Our target is aminoglycoside N(6')-acetyltransferase type 1, a bacterial enzyme that inactivates aminoglycoside antibiotics by acetylating them.

Target sequence: MSSSFLVRPAERRDLANWAQMRAELWPCSSRQEHLAELEEGSKSTSFRGWVALSDDRCIGFAEAYIRPFANGCDSRPVVFLEGIWVGPDFRRFGVGRALVESVAEWARAQGIYELGSDAELTNTLSQTCHLKWGFEETERVVYYRMKLR

The binder is a helical miniprotein of 92 residues, and this was the first template.

Starting binder sequence: MKISKKELEKFLKKLDRAEKIYEKLLKNPDNEELANKAQRNLSYLASLLRRKFSPEEVKRLAREYSKRHDSKFNGVFDILFNEVIYSLRKHQ

The two are predicted to dock like this:
Amino acid sequence: MSSSFLVRPAERRDLANWAQMRAELWPCSSRQEHLAELEEGSKSTSFRGWVALSDDRCIGFAEAYIRPFANGCDSRPVVFLEGIWVGPDFRRFGVGRALVESVAEWARAQGIYELGSDAELTNTLSQTCHLKWGFEETERVVYYRMKLR
Amino acid sequence: MKISKKELEKFLKKLDRAEKIYEKLLKNPDNEELANKAQRNLSYLASLLRRKFSPEEVKRLAREYSKRHDSKFNGVFDILFNEVIYSLRKHQ
Repeated sequence: MSSSFLVRPAERRDLANWAQMRAELWPCSSRQEHLAELEEGSKSTSFRGWVALSDDRCIGFAEAYIRPFANGCDSRPVVFLEGIWVGPDFRRFGVGRALVESVAEWARAQGIYELGSDAELTNTLSQTCHLKWGFEETERVVYYRMKLR
Repeated sequence: MKISKKELEKFLKKLDRAEKIYEKLLKNPDNEELANKAQRNLSYLASLLRRKFSPEEVKRLAREYSKRHDSKFNGVFDILFNEVIYSLRKHQ
């Protein structure tokens, strides 16, 4: 397997592959629903995506929003890494790090110097990946409720 | 403030599918793939909720759906709205 890959901003020609990769991350929406969301999202200057390619195959993606605020971040607004996925056969080649760096470049171009992200408390793989990509943990949250009758 | 019925129905369909994945996880708690899918769905739905609905609409939805779950636990719905409401309150 080649370790050579390219990361570039996602373009209109990438939407079908991007939607398919999104469905791997978020199976509560179908590929067609993801595609429709990406078509709408591409009209916004607050949303950007990137694809990673090896031999003209999409092997990963990242996407980000400029949020007005985010938990664990101080900046307002702040760029937030909304999704990142690397195909299983292409992990350990720096693809995830390259995708994150592309998001960081976009954030800096917006005059924003903080990149936010999150992971669930029980998702140790995602937590480990975020540390390797250069994030630091800022906060943890536990929720409680009492139903009243 | 008025919520688009079309957008609400689209969101509710996604929520229903996320609940089904979460229910599978509860029956198979050691399945790492299901756990990852359930967790990723939460982040996605929270982001979608923030983008599609105003803070006022989110608060109303949370109150409405909270009443519908008084007889049983609804894991994804409760986690999702607690996360979003917490974020909205913290950053006001």

The site on the target is a broad, mostly polar patch. One side is a helix and the loop beside it, running from L25 through W26, P27, C28 and S29 to the acidic residues E33 and E37. In the middle, strands present Y65, R67, F80 and E82. Next to them is a loop with D118, E120, T122 and N123, and at the far edge are N71, E139, Y143 and R145. So the target offers many acids, a few isolated arginines and some small greasy spots. The binder covered it with helices 1, 2 and 4, and helix 2 ran through the middle. Everything I say about structure or binding was computed from models, and no experiment has tested it.

The first step combined three mutations: Q39D and R50I on helix 2, and S87T on helix 4. The modelled interaction was essentially unchanged, so the template stayed as it was. The binder's Q39 had packed on the target's E120 and hydrogen-bonded to T122; D39 kept only the packing. I50 removed a positive charge sitting close to the target's R67, and T87 kept the hydrogen bond to N71. Small gains and losses may simply have cancelled.

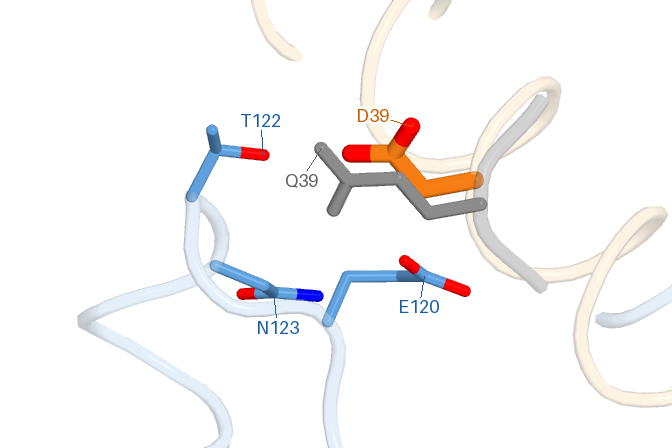
Q39D, with the old side chain in gray, the new one in orange and the target's E120, T122 and N123 in blue. These views use one predicted model apiece and draw its polar contacts as dashes; a bond that most other predictions lack is treated as absent in the text.

The next step was a single mutation on helix 2, L42K. By the model, this version was more likely to bind, and K42 entered the template. The leucine had made no lasting contact with the target, whereas the lysine formed a salt bridge with E120. A positive charge beside an acid is the likely reason.

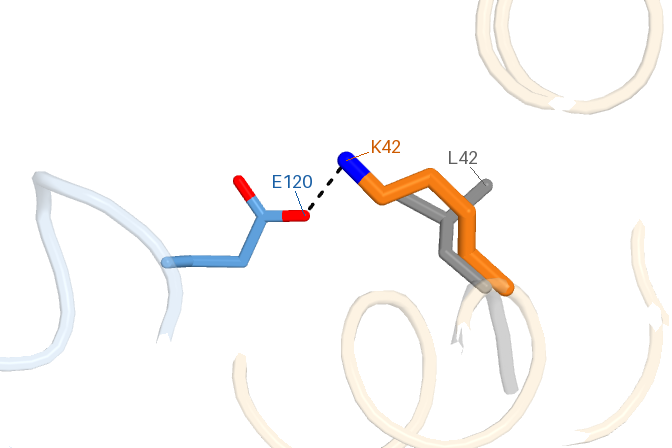
L42K beside the target's E120.

Then came two mutations together on helix 2, N36Q and Q39F. The design was predicted to bind more tightly, and both were carried forward. N36 had only grazed the target's N123, while the longer Q36 hydrogen-bonded to it. F39 gave up Q39's hydrogen bonds to T122 and N123 but packed on E120 and T122. The longer reach and the larger packing surface may both have helped, though the step can't separate them.

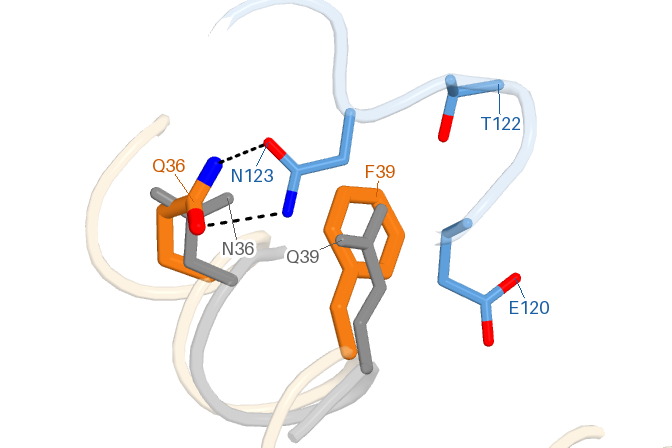
N36Q and Q39F, facing the target's E120, T122 and N123.

The following step made four mutations: K14L and I21L on helix 1, and D78E and N82S on helix 4. The modelled interaction became much weaker, so the template was kept. K14 had formed a salt bridge with the target's E37; L14 packed on S29 instead. I21's packing on P27 disappeared with L21. E78 and S82 held on to their predecessors' contacts with R145 and Y143. The losses on helix 1, especially that of a charge pair, are the likelier cause, but the four were never tested apart.

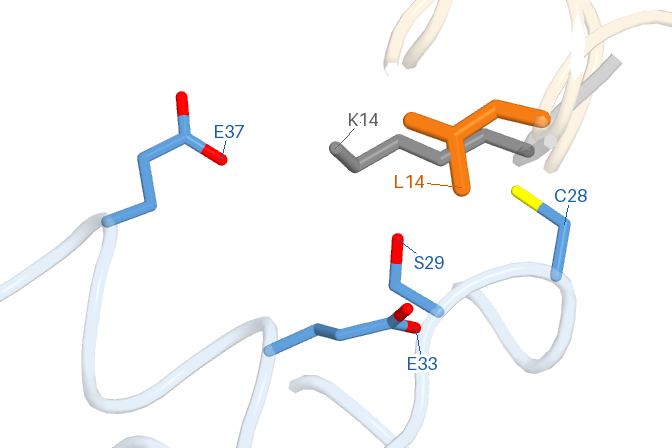
K14L near the target's C28, S29, E33 and E37.

Another four-way step followed: N41L, Y44I and S47K on helix 2, and S71D in a loop. This variant was far less likely to bind, by the model, and was set aside. In the template, N41 hydrogen-bonded to the backbone of C28, Y44 packed across W26, C28, S29, H34 and E37 and hydrogen-bonded to S29 and E37, and S47 hydrogen-bonded to E82. The variant's predicted placement was too uncertain to read new contacts from. Losing the polar and aromatic groups at 41 and 44 may have hurt, but that is a guess about a group of changes.

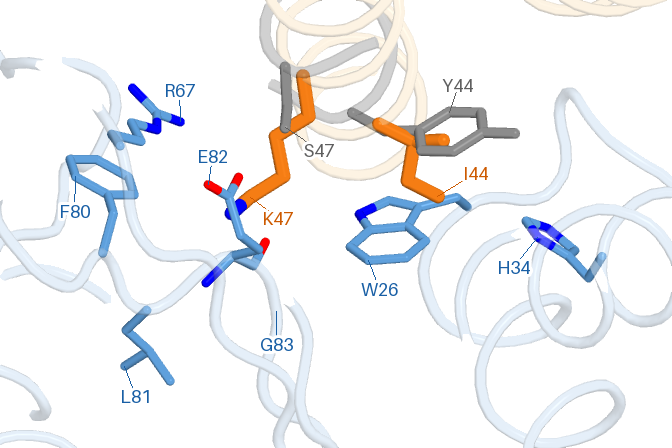
Y44I and S47K, laid onto the earlier design's pose, with the target's W26, H34, R67, F80, L81, E82 and G83.

We returned to helix 2 with one mutation, R40N. The modelled interaction got stronger, and N40 joined the template. Both residues packed on the target's L25, and the backbone hydrogen bond from position 40 to W26 was no longer seen. Elsewhere, the binder's N74 picked up a hydrogen bond to R145. These contacts don't really explain the gain.

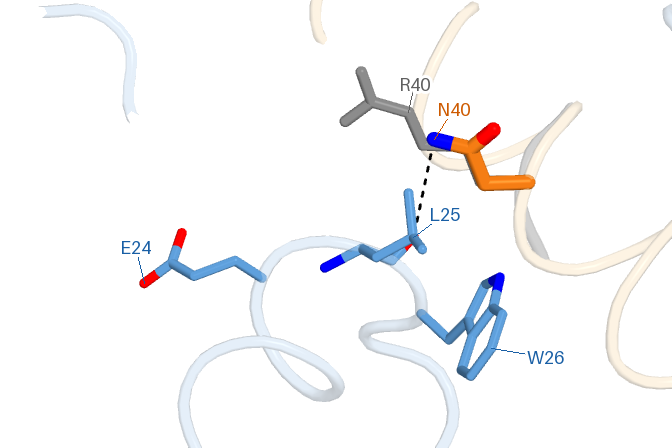
R40N near the target's E24, L25 and W26.

Next were K20E on helix 1, R50I on helix 2, S54D in a loop and D78I on helix 4. The prediction was for much weaker binding, and none was kept. D78 had paired with the target's R145, and isoleucine has no charge with which to do that. R50I had made little difference in its earlier company, while K20 and S54 had no steady contact to lose. That points tentatively to D78I, but the variant's placement was again unreliable, so the contacts can't settle it.

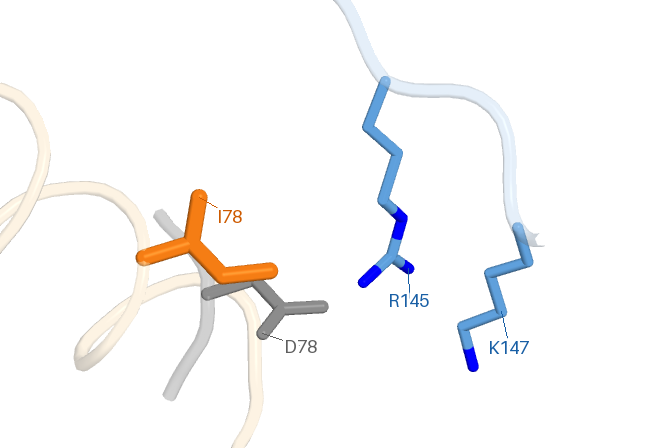
D78I, laid onto the earlier design's pose, near the target's R145 and K147.

Two neighbours on helix 2 changed next, S47H and L48K. The pair was far less likely to bind, by the model, and the template stood. S47 had hydrogen-bonded to the target's E82, and L48 had only brushed E37. Both acids might seem to welcome these side chains, yet no dependable interface was predicted, and the contacts offer no explanation.

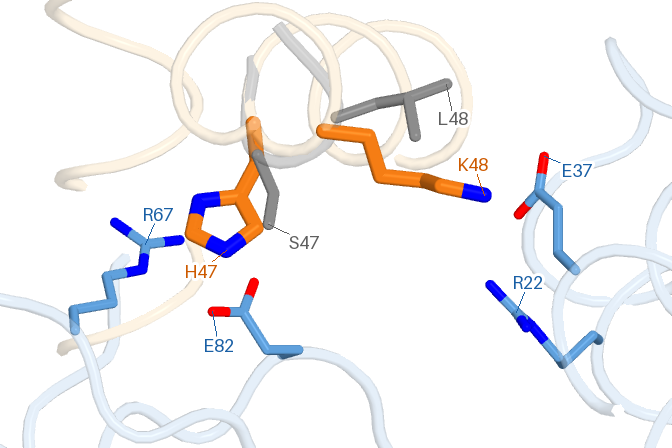
S47H and L48K, laid onto the earlier design's pose, with the target's R22, E37, R67 and E82.

A single mutation on helix 2, K42R, came next. The predicted strength hardly moved, and K42 stayed. Arginine kept the salt bridge with the target's E120, though some packing there was lost, along with contacts to R145 from elsewhere in the binder. The preserved positive charge probably explains why so little changed.

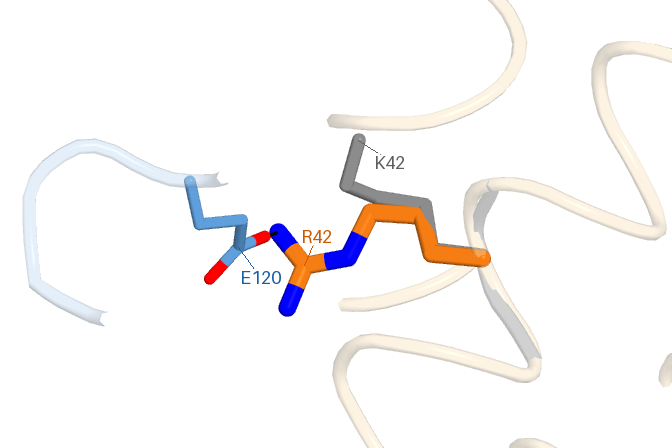
K42R beside the target's E120.

Then S47H and L48K returned, this time with S87T on helix 4. The modelled interaction was again far weaker, and the template was unchanged. S87 had hydrogen-bonded to the target's N71, a contact threonine had kept before. Once more there was no trustworthy pose to interpret, so all we can say is that adding T87 did not rescue the pair.

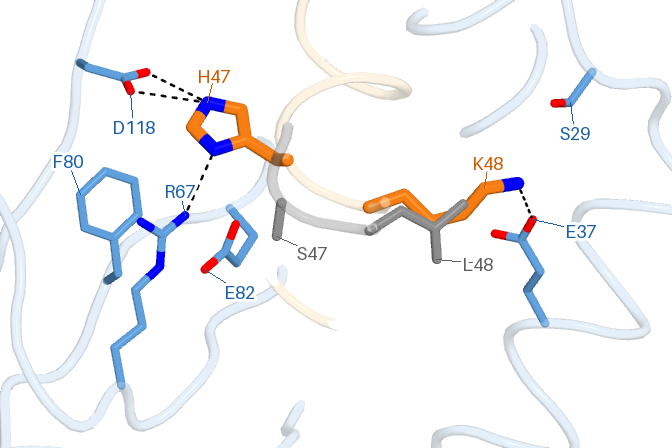
S47H and L48K near the target's S29, E37, R67, F80, E82 and D118.

The next step joined F39Y and S47H on helix 2 with S87T on helix 4. Predicted binding stayed level, and nothing was carried forward. Y39 kept F39's packing on E120, T122 and N123 and added a hydrogen bond to T122. H47 packed on F80 and E82 and hydrogen-bonded to E82 and D118, while T87 still reached N71. So H47 was tolerated here without K48, which casts some suspicion on L48K in the earlier pair.

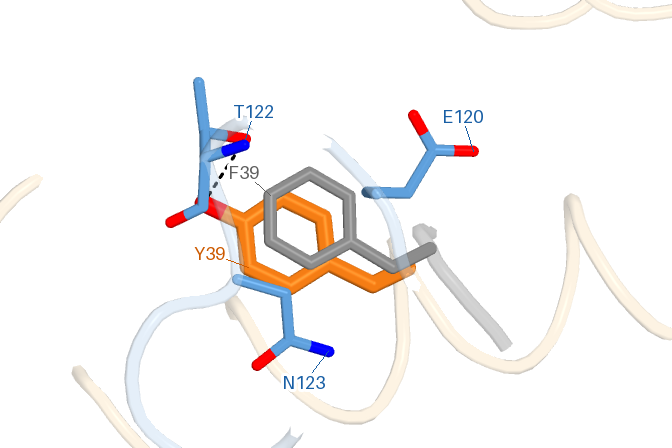
F39Y facing the target's E120, T122 and N123.

Three mutations followed: A35R and R50E on helix 2, and S87T on helix 4. This design was predicted to bind more tightly, and all three entered the template. R35 touched nothing steadily, and T87 repeated the serine's hydrogen bond to N71. E50 replaced a like charge near the target's R67 with a salt bridge. That reversal is the most plausible source of the gain, though it was not tested alone.

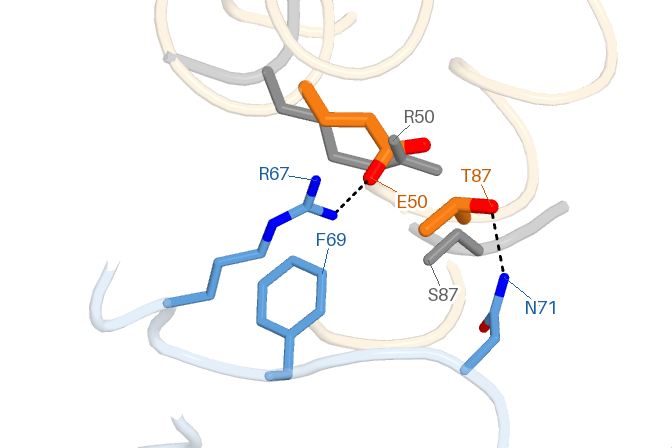
R50E and S87T near the target's R67, F69 and N71.

Next, L45Y was tried alone on helix 2. The design became far less likely to bind, by the model, so L45 remained. The leucine had packed on the target's C28; the tyrosine only skimmed C28 and S29. The binder's R17 also lost its packing on C28 and its hydrogen bond to that residue's backbone. Tyrosine is probably too bulky for this spot.

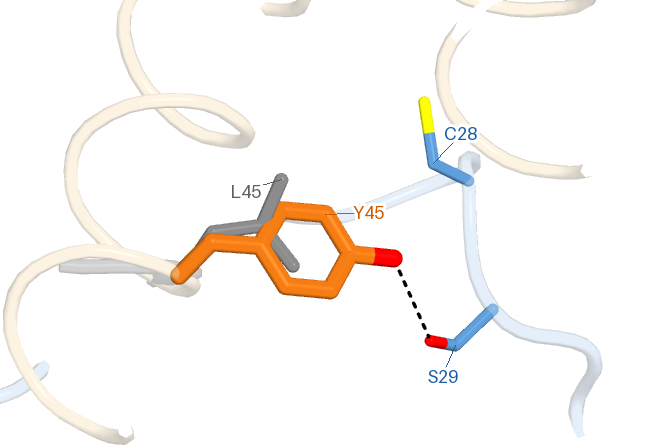
L45Y near the target's C28 and S29.

Still on helix 2, the next step paired Y44F with R51H. The design was predicted to bind more weakly, and the template held. F44 still packed on W26, C28 and H34, but without a hydroxyl it lost the hydrogen bonds to S29 and E37. H51 exchanged R51's contacts with Y65 for contacts with R67. The missing hydroxyl is a reasonable suspect, but R51H may have contributed.

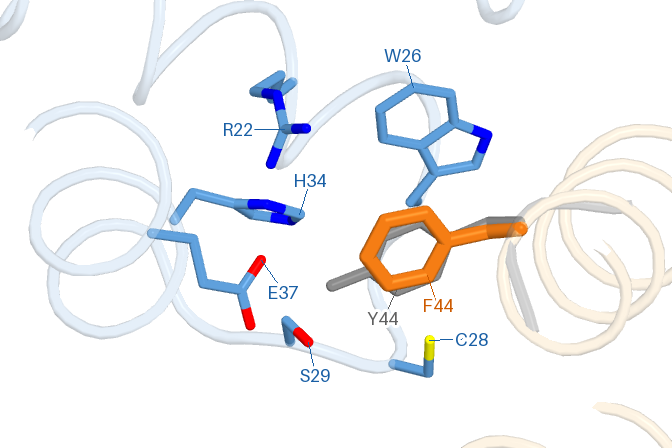
Y44F near the target's R22, W26, C28, S29, H34 and E37.

On helix 4, Y86R was tested alone. It made no real difference to the modelled interaction, and Y86 was retained. The tyrosine had only lightly touched the target's Y143, and the arginine packed on it. With so little at stake there, a neutral result is unsurprising.

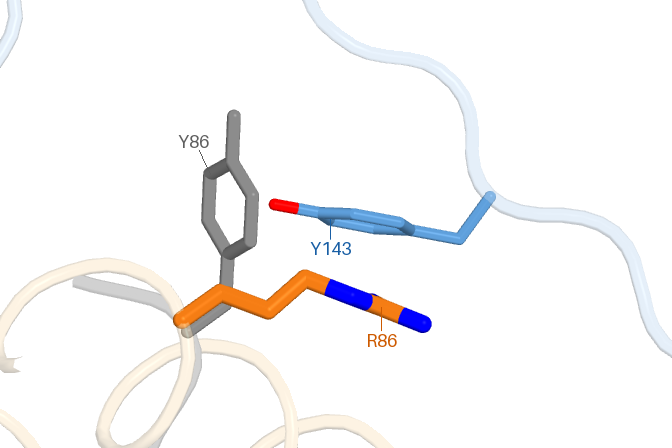
Y86R beside the target's Y143.

Then two helix 2 mutations, F39Y and R51K, were combined. The computed result was a near tie, so neither was adopted. Y39 again added a hydrogen bond to T122 while keeping its packing. K51 stayed packed on Y65, losing the hydrogen bond there but gaining a salt bridge with E82. Position 51 remained positively charged, which fits the small effect.

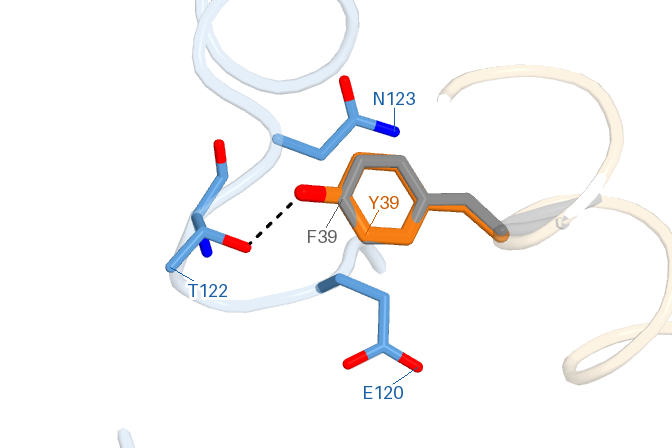
F39Y facing the target's E120, T122 and N123.

The last step brought together S43R, S47H and L48K on helix 2 and L88F on helix 4. By the model, the design was more likely to bind, and all four were kept. S43 had barely met D118, whereas R43 paired with both D118 and E120. H47 packed on F80 and D118 and hydrogen-bonded to E82 and D118, K48 formed a salt bridge with E37, and F88, like L88, scarcely touched F69. New positive charge facing acids probably helped. The 47 and 48 pair had failed twice before, but on templates without E50 or R43; which difference mattered is unknown.

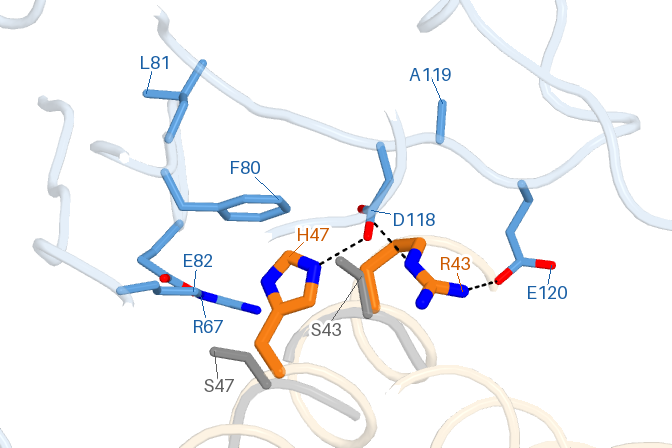
S43R and S47H near the target's R67, F80, L81, E82, D118, A119 and E120.

That made this the best design overall, predicted to bind far more tightly than the starting one.

Final binder sequence: MKISKKELEKFLKKLDRAEKIYEKLLKNPDNEELRQKAFNNKRYLAHKLERKFSPEEVKRLAREYSKRHDSKFNGVFDILFNEVIYTFRKHQ

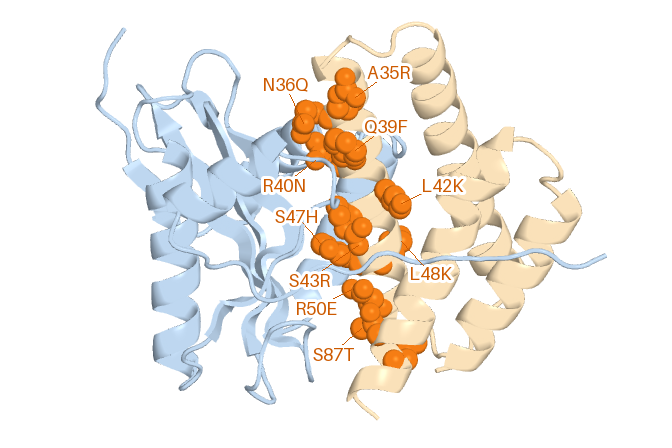
The whole final complex, with the target in pale blue, the binder in pale orange and the side chains that differ from the start shown as orange spheres.

So what does this target want from a binder? Above all, the predictions favor matching its charges. Facing E120 and D118, they favor a positive residue at 42, where lysine and arginine did equally well, and probably arginine at 43. Facing R67, they favor glutamate at 50 over arginine, with the caution that it arrived in company. An acid at 78 can pair with R145, and K14 and R17 can pair with E37 and E33; replacing D78 with isoleucine or K14 with leucine went with large predicted losses, always among other changes.

The second need is a good fit around W26, P27 and C28. Here the predictions favor leucine at 45, where tyrosine alone was costly, and tyrosine at 44, which offers both an aromatic face and a hydroxyl. Asparagine at 41 is worth keeping for its hydrogen bond to the backbone of C28. At 39, near T122, an aromatic suits, and phenylalanine and tyrosine looked interchangeable.

Some positions are forgiving: serine or threonine at 87 can reach N71, and 86 tolerated arginine. Lysine at 48 calls for care, since its predicted effect seemed to depend on its surroundings. What the predictions advise against is leaving like charges face to face, giving up a salt bridge for a greasy side chain, or forcing bulk into the small pocket of contacts around C28.